Researcher: Which surface does the binder cover? The target is a DUF4426 domain-containing protein from Porticoccaceae, possibly just one domain of it: MKNKANWSCLGLLIAALWSAHGAWAEDRPFREFGDYRVYYSAFNSSFVDPDIAATYEIVRGRDRGLINIAVVPMGTMGGRPAQVSGHVSNIFAQRQKLDFFEVREGDAVYYLAPFRFEHEDSLTFNVTVKPAPDLPSYTLSFQKTFYRDR
The starting antibody Fv is: VH: QVQLVQSGGGVVQPRRSLRLSCAASGFTFSSYNMHWVRQAPGKGLEWVAVIRYIRGSTYYADSVKGRFTVSRDNSKNTLYLQMNSLRAEDTSVYYCAREQRSSPGFFRFGTPLDTWGQGTLVTVSS VL: QPVLTQPPSASGSPGQRVTISCSGSSSNFGDAYVNWYQQLPGTAPKLLIYSNNKRPSGVPDRFSGSKSGTSASLAISGLQSEDEAVYYCAALVPGEDDYFVFGGGTKLTVL

The predicted pose of the binder on its target:
Amino acid sequence: MKNKANWSCLGLLIAALWSAHGAWAEDRPFREFGDYRVYYSAFNSSFVDPDIAATYEIVRGRDRGLINIAVVPMGTMGGRPAQVSGHVSNIFAQRQKLDFFEVREGDAVYYLAPFRFEHEDSLTFNVTVKPAPDLPSYTLSFQKTFYRDR
Amino acid sequence: QVQLVQSGGGVVQPRRSLRLSCAASGFTFSSYNMHWVRQAPGKGLEWVAVIRYIRGSTYYADSVKGRFTVSRDNSKNTLYLQMNSLRAEDTSVYYCAREQRSSPGFFRFGTPLDTWGQGTLVTVSS
Amino acid sequence: QPVLTQPPSASGSPGQRVTISCSGSSSNFGDAYVNWYQQLPGTAPKLLIYSNNKRPSGVPDRFSGSKSGTSASLAISGLQSEDEAVYYCAALVPGEDDYFVFGGGTKLTVL
């Protein structure tokens, strides 16, 4: 029987599991929900490829961030279509809706949503994912501090 | 095997032009962003330019903007650097380099240059 | 303008461990992935470490990378004479005009 610890991996513990597999699988934190892995990351918009930013009209800037969600069936390599929604909040519980849009790279599907941040802003992300029409929705939450470029 | 073979260097007078070539083999050239990096004698590496594969968009270091043009011919698997209005400070070994593909390809964390050409010396002197 | 700062030189004896630092001037350097390049005398640079701590195929495991906050480090254990080279850190620099920056390079001497 597989241990239950894989059901709710934390970002720090995820780092310990990947050193045996390959360079790319361990760069991004994930949560497992049923037969899916949901990869998540949030970062300054300036790290987005400029051609992608132009294509999807993403505003790149020092106070602009993006969250990326990929919903990946176990045993596969790329994200698949899913329903993705959520919000981000600061320490004062002020919320921003995450307006996810779909980005495709070949057959792989990713979900991006913009958000704004202030310098040294500690943000909590709450994301809801429905991996397929016949599956329940799953939620995940994570926190990250953002800095405006100096 | 993945390989970048450069040509086109040499000695040239100031304010003249020179075109460098970088022939690629062993990979699907049209699916990779390609870079030029230079190194002045006794100095460190300086990024010069990139040409992207999706739209062919180009970006340049400030030191060469308006004077240098990067281009590619995907039918010949060849990357080019057209250098106009050359100055003494452009004297360098010029390297072409391939940007590693990442998955997903739209994230630009790190941008490692995983394959380099052998380098081509350009000397700008009278 | 964002800068990656490396010491200009480092040295060690065969078999020893040497570390080379790389510091970014921007707080957002904490999100950047750092790559390391080795340049042996008279040759083109070679990718040594990518994504802070990952080794390409063919790079010995005595080379390792790490990153904490705005500071990154390359470590070379079991130092060998053929490790004498210049080592560059590099990162994507967020902004509209600059996509890529190299550190100044660290010349490693094997004593």

Modeller: An acidic and hydrophobic patch. Numbering sequentially along each chain, heavy CDR-H2 meets target Asp49 to Thr55, CDR-H3 reaches Phe43, Phe47, Tyr110 and Leu112, and light CDR-L1 extends to Lys144, Tyr147 and Asp149. Every structure and binding effect here is computed, not measured.

Researcher: Does swapping heavy Arg55 to Gly, with light Asn28 to Asp, Ala32 to Tyr and Tyr33 to Ile, make a better binder?

Modeller: No, a far worse one is predicted, with no reliable pose. Gly cannot replicate the heavy Arg55 side chain, which reaches target Thr55, and light Asn28's partner, target Asp149, may repel an Asp. No single swap can be blamed.

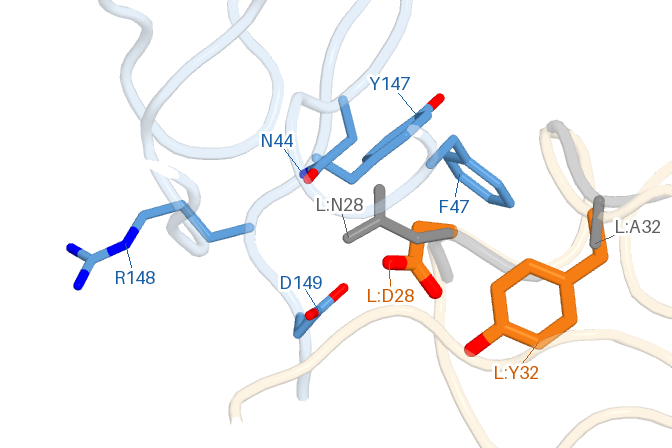
Light Asn28 to Asp and Ala32 to Tyr are overlaid on the earlier pose near target Phe47 and Asp149, with old side chains gray, new ones orange and target residues blue. The close-ups each come from a single predicted structure, whose polar contacts are dashed; the text goes by what most predictions agree on, which may be fewer bonds.

Researcher: Your verdict on light Tyr33 to Arg and Tyr99 to Trp: tighter, looser or the same?

Modeller: About the same, as modelled, so the starting design remains the incumbent. Arg33 rests against target Asp27, which Tyr only grazes, and light Ser51 gains a hydrogen bond there. Position 99 has no lasting contact either way.

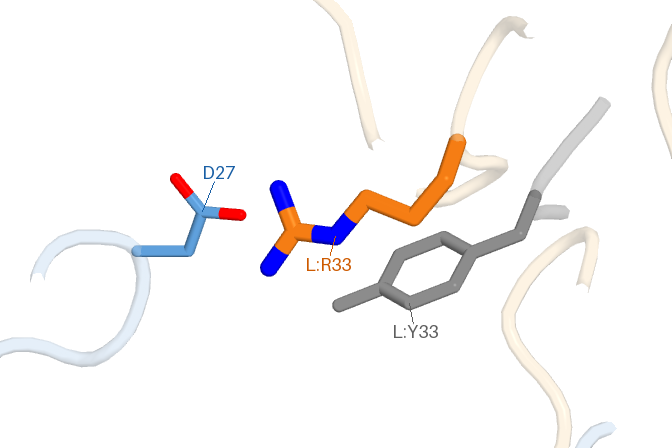
Light Tyr33 to Arg is shown beside target Asp27.

Researcher: Are heavy Ile54 to Asn, Arg55 to Gly and Arg101 to Leu, plus light Tyr33 to Phe, worth it?

Modeller: Probably not; predicted binding falls steeply and the placement is uncertain. Heavy Ile54 lies against target Ile52 and Arg55 bonds to Thr55, so weakening CDR-H2 is a plausible cause. The other two positions make only glancing contact.

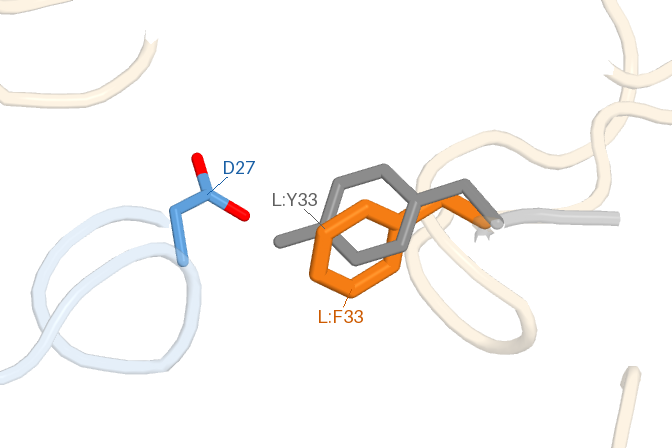
Light Tyr33 to Phe is shown with target Asp27.

Researcher: Do heavy Asn33 to Tyr, Ser102 to Trp and Pro104 to Trp, with light Asn28 to Asp, improve it?

Modeller: No, this candidate is predicted to be far worse, without a dependable pose. Heavy Pro104 sits against target Tyr110, while Asn33 and Ser102 skim the surface. Large rings may crowd these sites, and light Asp28 again risks repulsion.

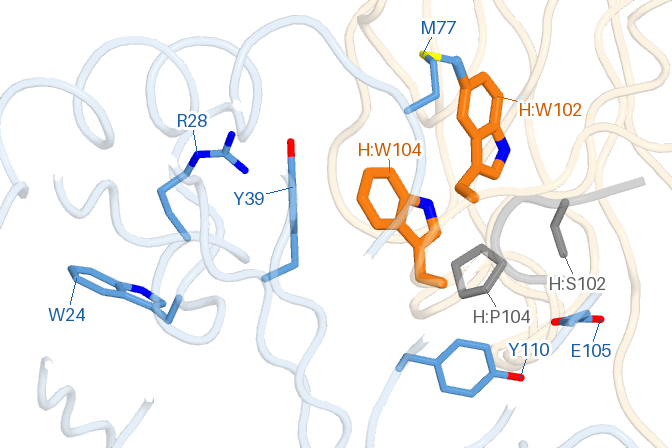
Heavy Pro104 to Trp and Ser102 to Trp appear with target Trp24, Glu105 and Tyr110.

Researcher: Tighter or looser with heavy Phe106 to Val and Arg108 to Ile, and light Lys54 to Val and Tyr99 to Val?

Modeller: Looser, by prediction, and no pose is trustworthy. Heavy Phe106 nestles among target Ile52, Val103, Tyr110 and Leu112, a space Val probably underfills. Heavy Arg108 lies along Asp49, and light Lys54 forms a salt bridge with Asp27; both lose their charge.

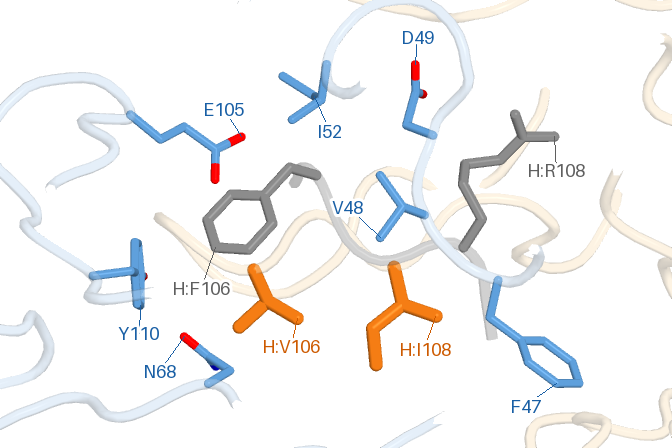
Heavy Phe106 to Val and Arg108 to Ile are overlaid on the earlier pose near target Phe47, Asp49 and Tyr110.

Researcher: Is it worth taking heavy Ser57 to Val, Gln100 to Tyr, Gly105 to His and Arg108 to Lys?

Modeller: Probably not; binding is expected to fall. Val lacks the hydroxyl with which Ser57 can bond to target Asp51. Gly105 and Arg108 make backbone bonds to target Glu105 and Phe47, but an uncertain pose leaves their fate unknown.

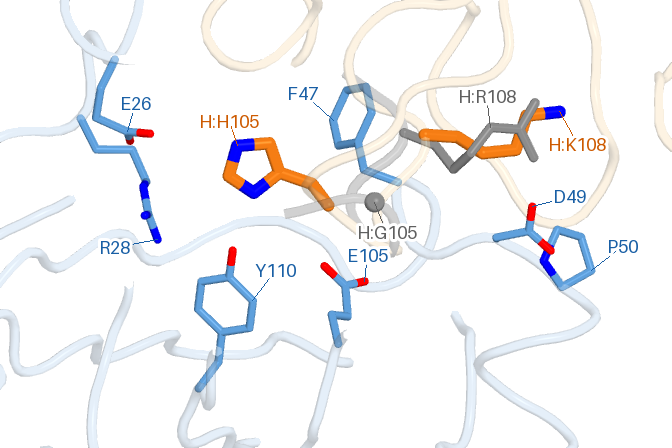
Heavy Arg108 to Lys and Gly105 to His appear with target Phe47, Asp49 and Glu105.

Researcher: Do heavy Ser57 to Asp and light Ser27 to Gln make a better binder?

Modeller: Yes, a far better one is predicted, and it becomes the incumbent. The swapped residues hardly explain it: Gln27 lies on target Tyr147 as Ser does, and Asp57 trades a hydrogen bond for a like charge beside Asp51. The pose shifts, however, so heavy Arg52 and Arg55 form salt bridges with Asp51 and Gly105 bonds to Asn68. That may outweigh heavy Phe106 slipping from Asp49 and Ile52.

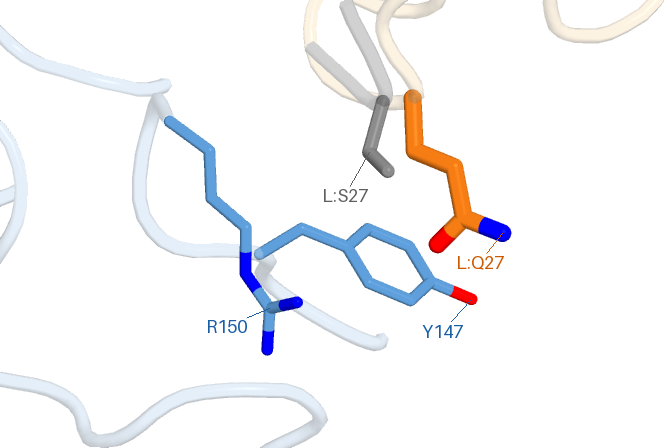
Light Ser27 to Gln is shown with target Tyr147 and Arg150.

Researcher: And the verdict on heavy Ser103 to Lys?

Modeller: Looser, in the prediction. Lys reaches target Trp24 where Ser has no stable partner, but heavy Phe107 leaves Glu105. The longer side chain may disturb the loop in this setting.

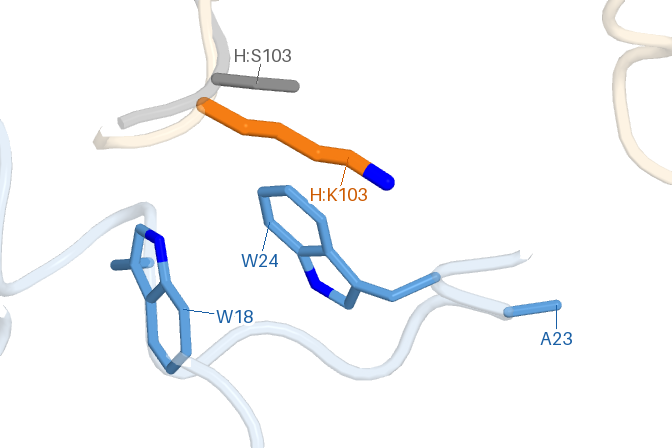
Heavy Ser103 to Lys appears near target Ala23 and Trp24, with the old binder overlaid on the new pose.

Researcher: What about heavy Gly105 to Leu, with light Gln27 back to Ser? Worth it?

Modeller: Probably not; a large drop is predicted. Leu meets target Tyr110 but forfeits Gly's backbone bonds to Asn68 and Glu105, and light Lys54 loses Asp27. Ser27 still touches Tyr147, yet the reversal could share the blame.

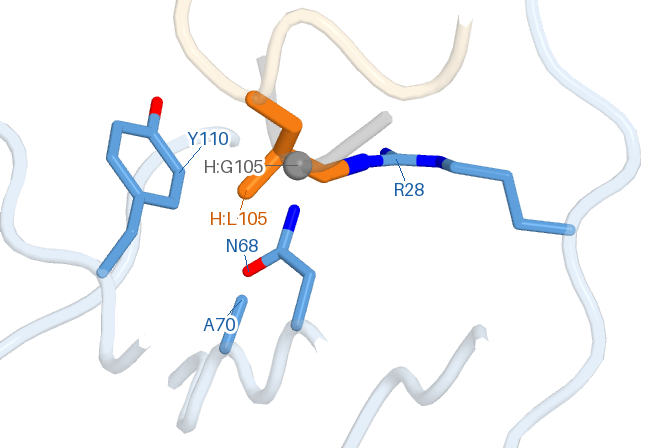
Heavy Gly105 to Leu appears near target Asn68 and Tyr110, with the old binder overlaid on the new pose.

Researcher: Does heavy Arg55 to Asp alone help?

Modeller: No, predicted binding is far worse and the pose unreliable. Arg55 forms a salt bridge with target Asp51, so reversing its charge likely turns attraction into repulsion, especially with heavy Asp57 nearby.

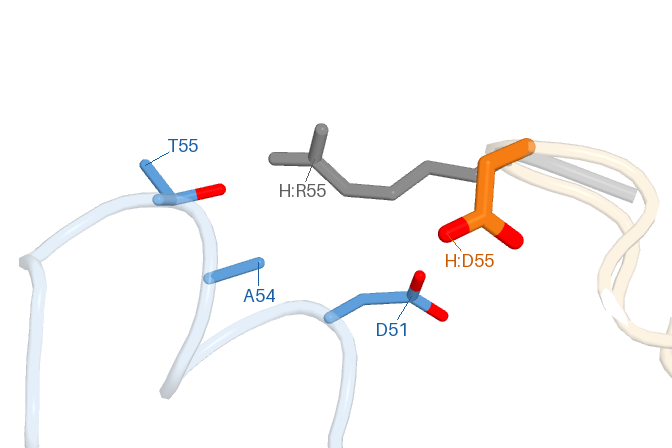
Heavy Arg55 to Asp is overlaid on the earlier pose near target Asp51 and Thr55.

Researcher: How do you judge heavy Asp57 back to Ser, Ser103 to Lys, Gly105 to Arg and Phe106 to Trp?

Modeller: Tighter, as computed; all four enter the incumbent. The pose shifts again. Where Phe106 now only brushes the target, Trp fills the pocket lined by Trp24, Phe43, Ile52, Val103, Tyr110 and Leu112, and makes backbone bonds to Asp49 and Glu105. Ser57 regains Asp51, Arg105 lies against Glu105, and Lys103 grazes Trp24, though Arg55 loses its salt bridge. The larger ring is an appealing explanation, but it is not tested alone.

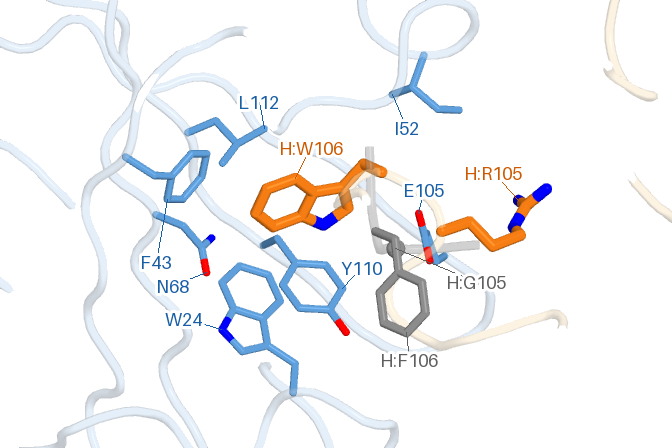
Heavy Phe106 to Trp and Gly105 to Arg appear among target Trp24, Phe43, Glu105 and Tyr110.

Researcher: Are heavy Arg52 to Lys and Arg108 to Thr, with light Ala32 to Val and Tyr99 to Asn, worthwhile?

Modeller: Probably not; expected binding falls sharply. Heavy Arg52 bridges target Asp49 and Asp51, whereas Lys keeps only the Asp49 bridge. Thr108 retains hydrogen bonds but gives up packing against Phe47 and Val48. The binder shifts, and heavy Trp106 loses its backbone bonds. The light swaps change little locally.

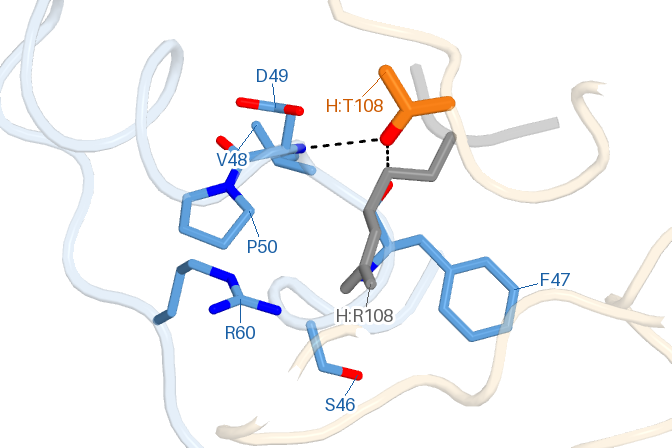
Heavy Arg108 to Thr is shown with target Phe47, Val48, Asp49 and Arg60.

Researcher: Is it better with heavy Ile54 to Lys, Arg55 to Glu and Trp106 to Tyr, plus light Asp31 to Thr?

Modeller: No, far worse by prediction, with no credible pose. Glu55 brings an acid toward target Asp51, Tyr106 offers the pocket a smaller ring, and light Thr31 cannot keep the salt bridge to Lys144. Any could contribute.

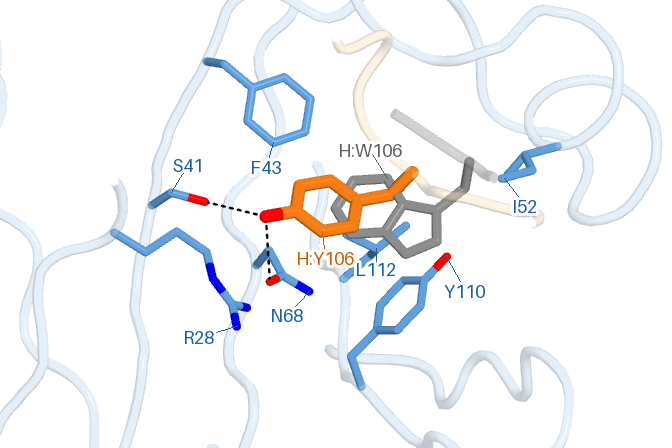
Heavy Trp106 to Tyr appears among target Phe43, Ile52, Tyr110 and Leu112.

Researcher: Tighter, looser or the same for heavy Phe109 to Gly?

Modeller: Tighter is the prediction, making it the incumbent. Phe109 rests on target Trp24, while Gly merely skims Phe47. Heavy Arg55 gains a backbone bond to Asp51 and light Pro94 meets Asn44, although heavy Arg52 loses its Asp51 bridge and light Ala32 leaves Phe47. Removing the ring may let the loops settle, but the contacts do not establish that.

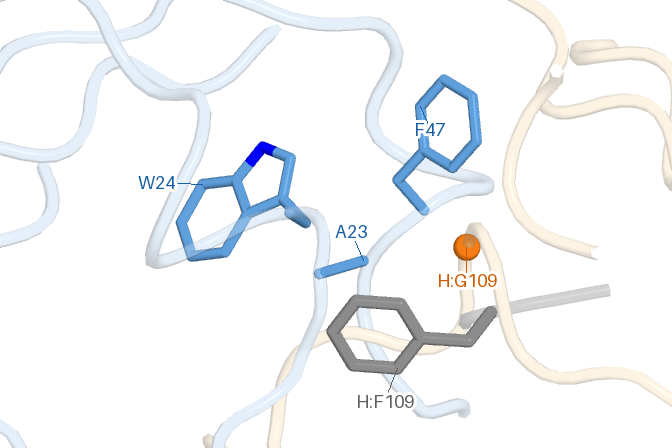
Heavy Phe109 to Gly is shown with target Ala23, Trp24 and Phe47.

Researcher: Which design is best overall?

Modeller: That one, predicted to bind far better than the start, with a confidently modelled interface. It carries heavy Lys103, Arg105, Trp106 and Gly109, and light Gln27: VH: QVQLVQSGGGVVQPRRSLRLSCAASGFTFSSYNMHWVRQAPGKGLEWVAVIRYIRGSTYYADSVKGRFTVSRDNSKNTLYLQMNSLRAEDTSVYYCAREQRSKPRWFRGGTPLDTWGQGTLVTVSS VL: QPVLTQPPSASGSPGQRVTISCSGSSQNFGDAYVNWYQQLPGTAPKLLIYSNNKRPSGVPDRFSGSKSGTSASLAISGLQSEDEAVYYCAALVPGEDDYFVFGGGTKLTVL

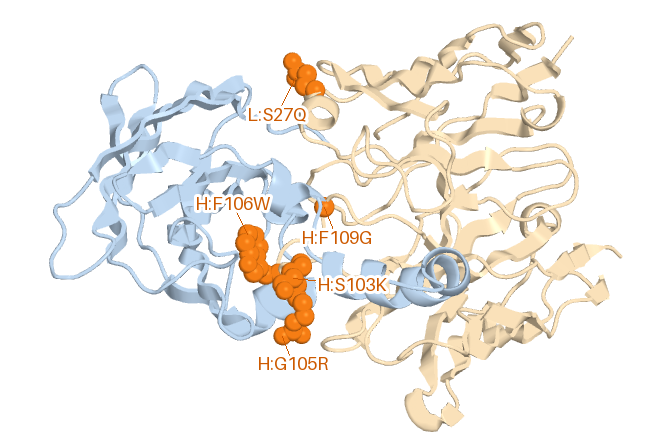
The final complex shows the target in pale blue, the binder in pale orange and side chains differing from the start as orange spheres.

Researcher: So what does this target want?

Modeller: The predictions favor a large aromatic at heavy 106 for the hydrophobic pocket, with Pro104 and Phe107 against target Trp24, Arg108 along Ser46 to Asp49, and Gly rather than Phe at 109. They favor heavy Arg52 and Arg55 facing target Asp49 and Asp51. On the light chain, the best design keeps Gln27 on Tyr147, Asn28 bonding near Asp149, and salt bridges from Asp31 to Lys144 and Lys54 to Asp27.

The clearest thing to avoid is an acid at heavy 55. Shrinking heavy 106, replacing Arg108 or placing Asp at light 28 also looks unfavorable, though that evidence comes only from combined swaps.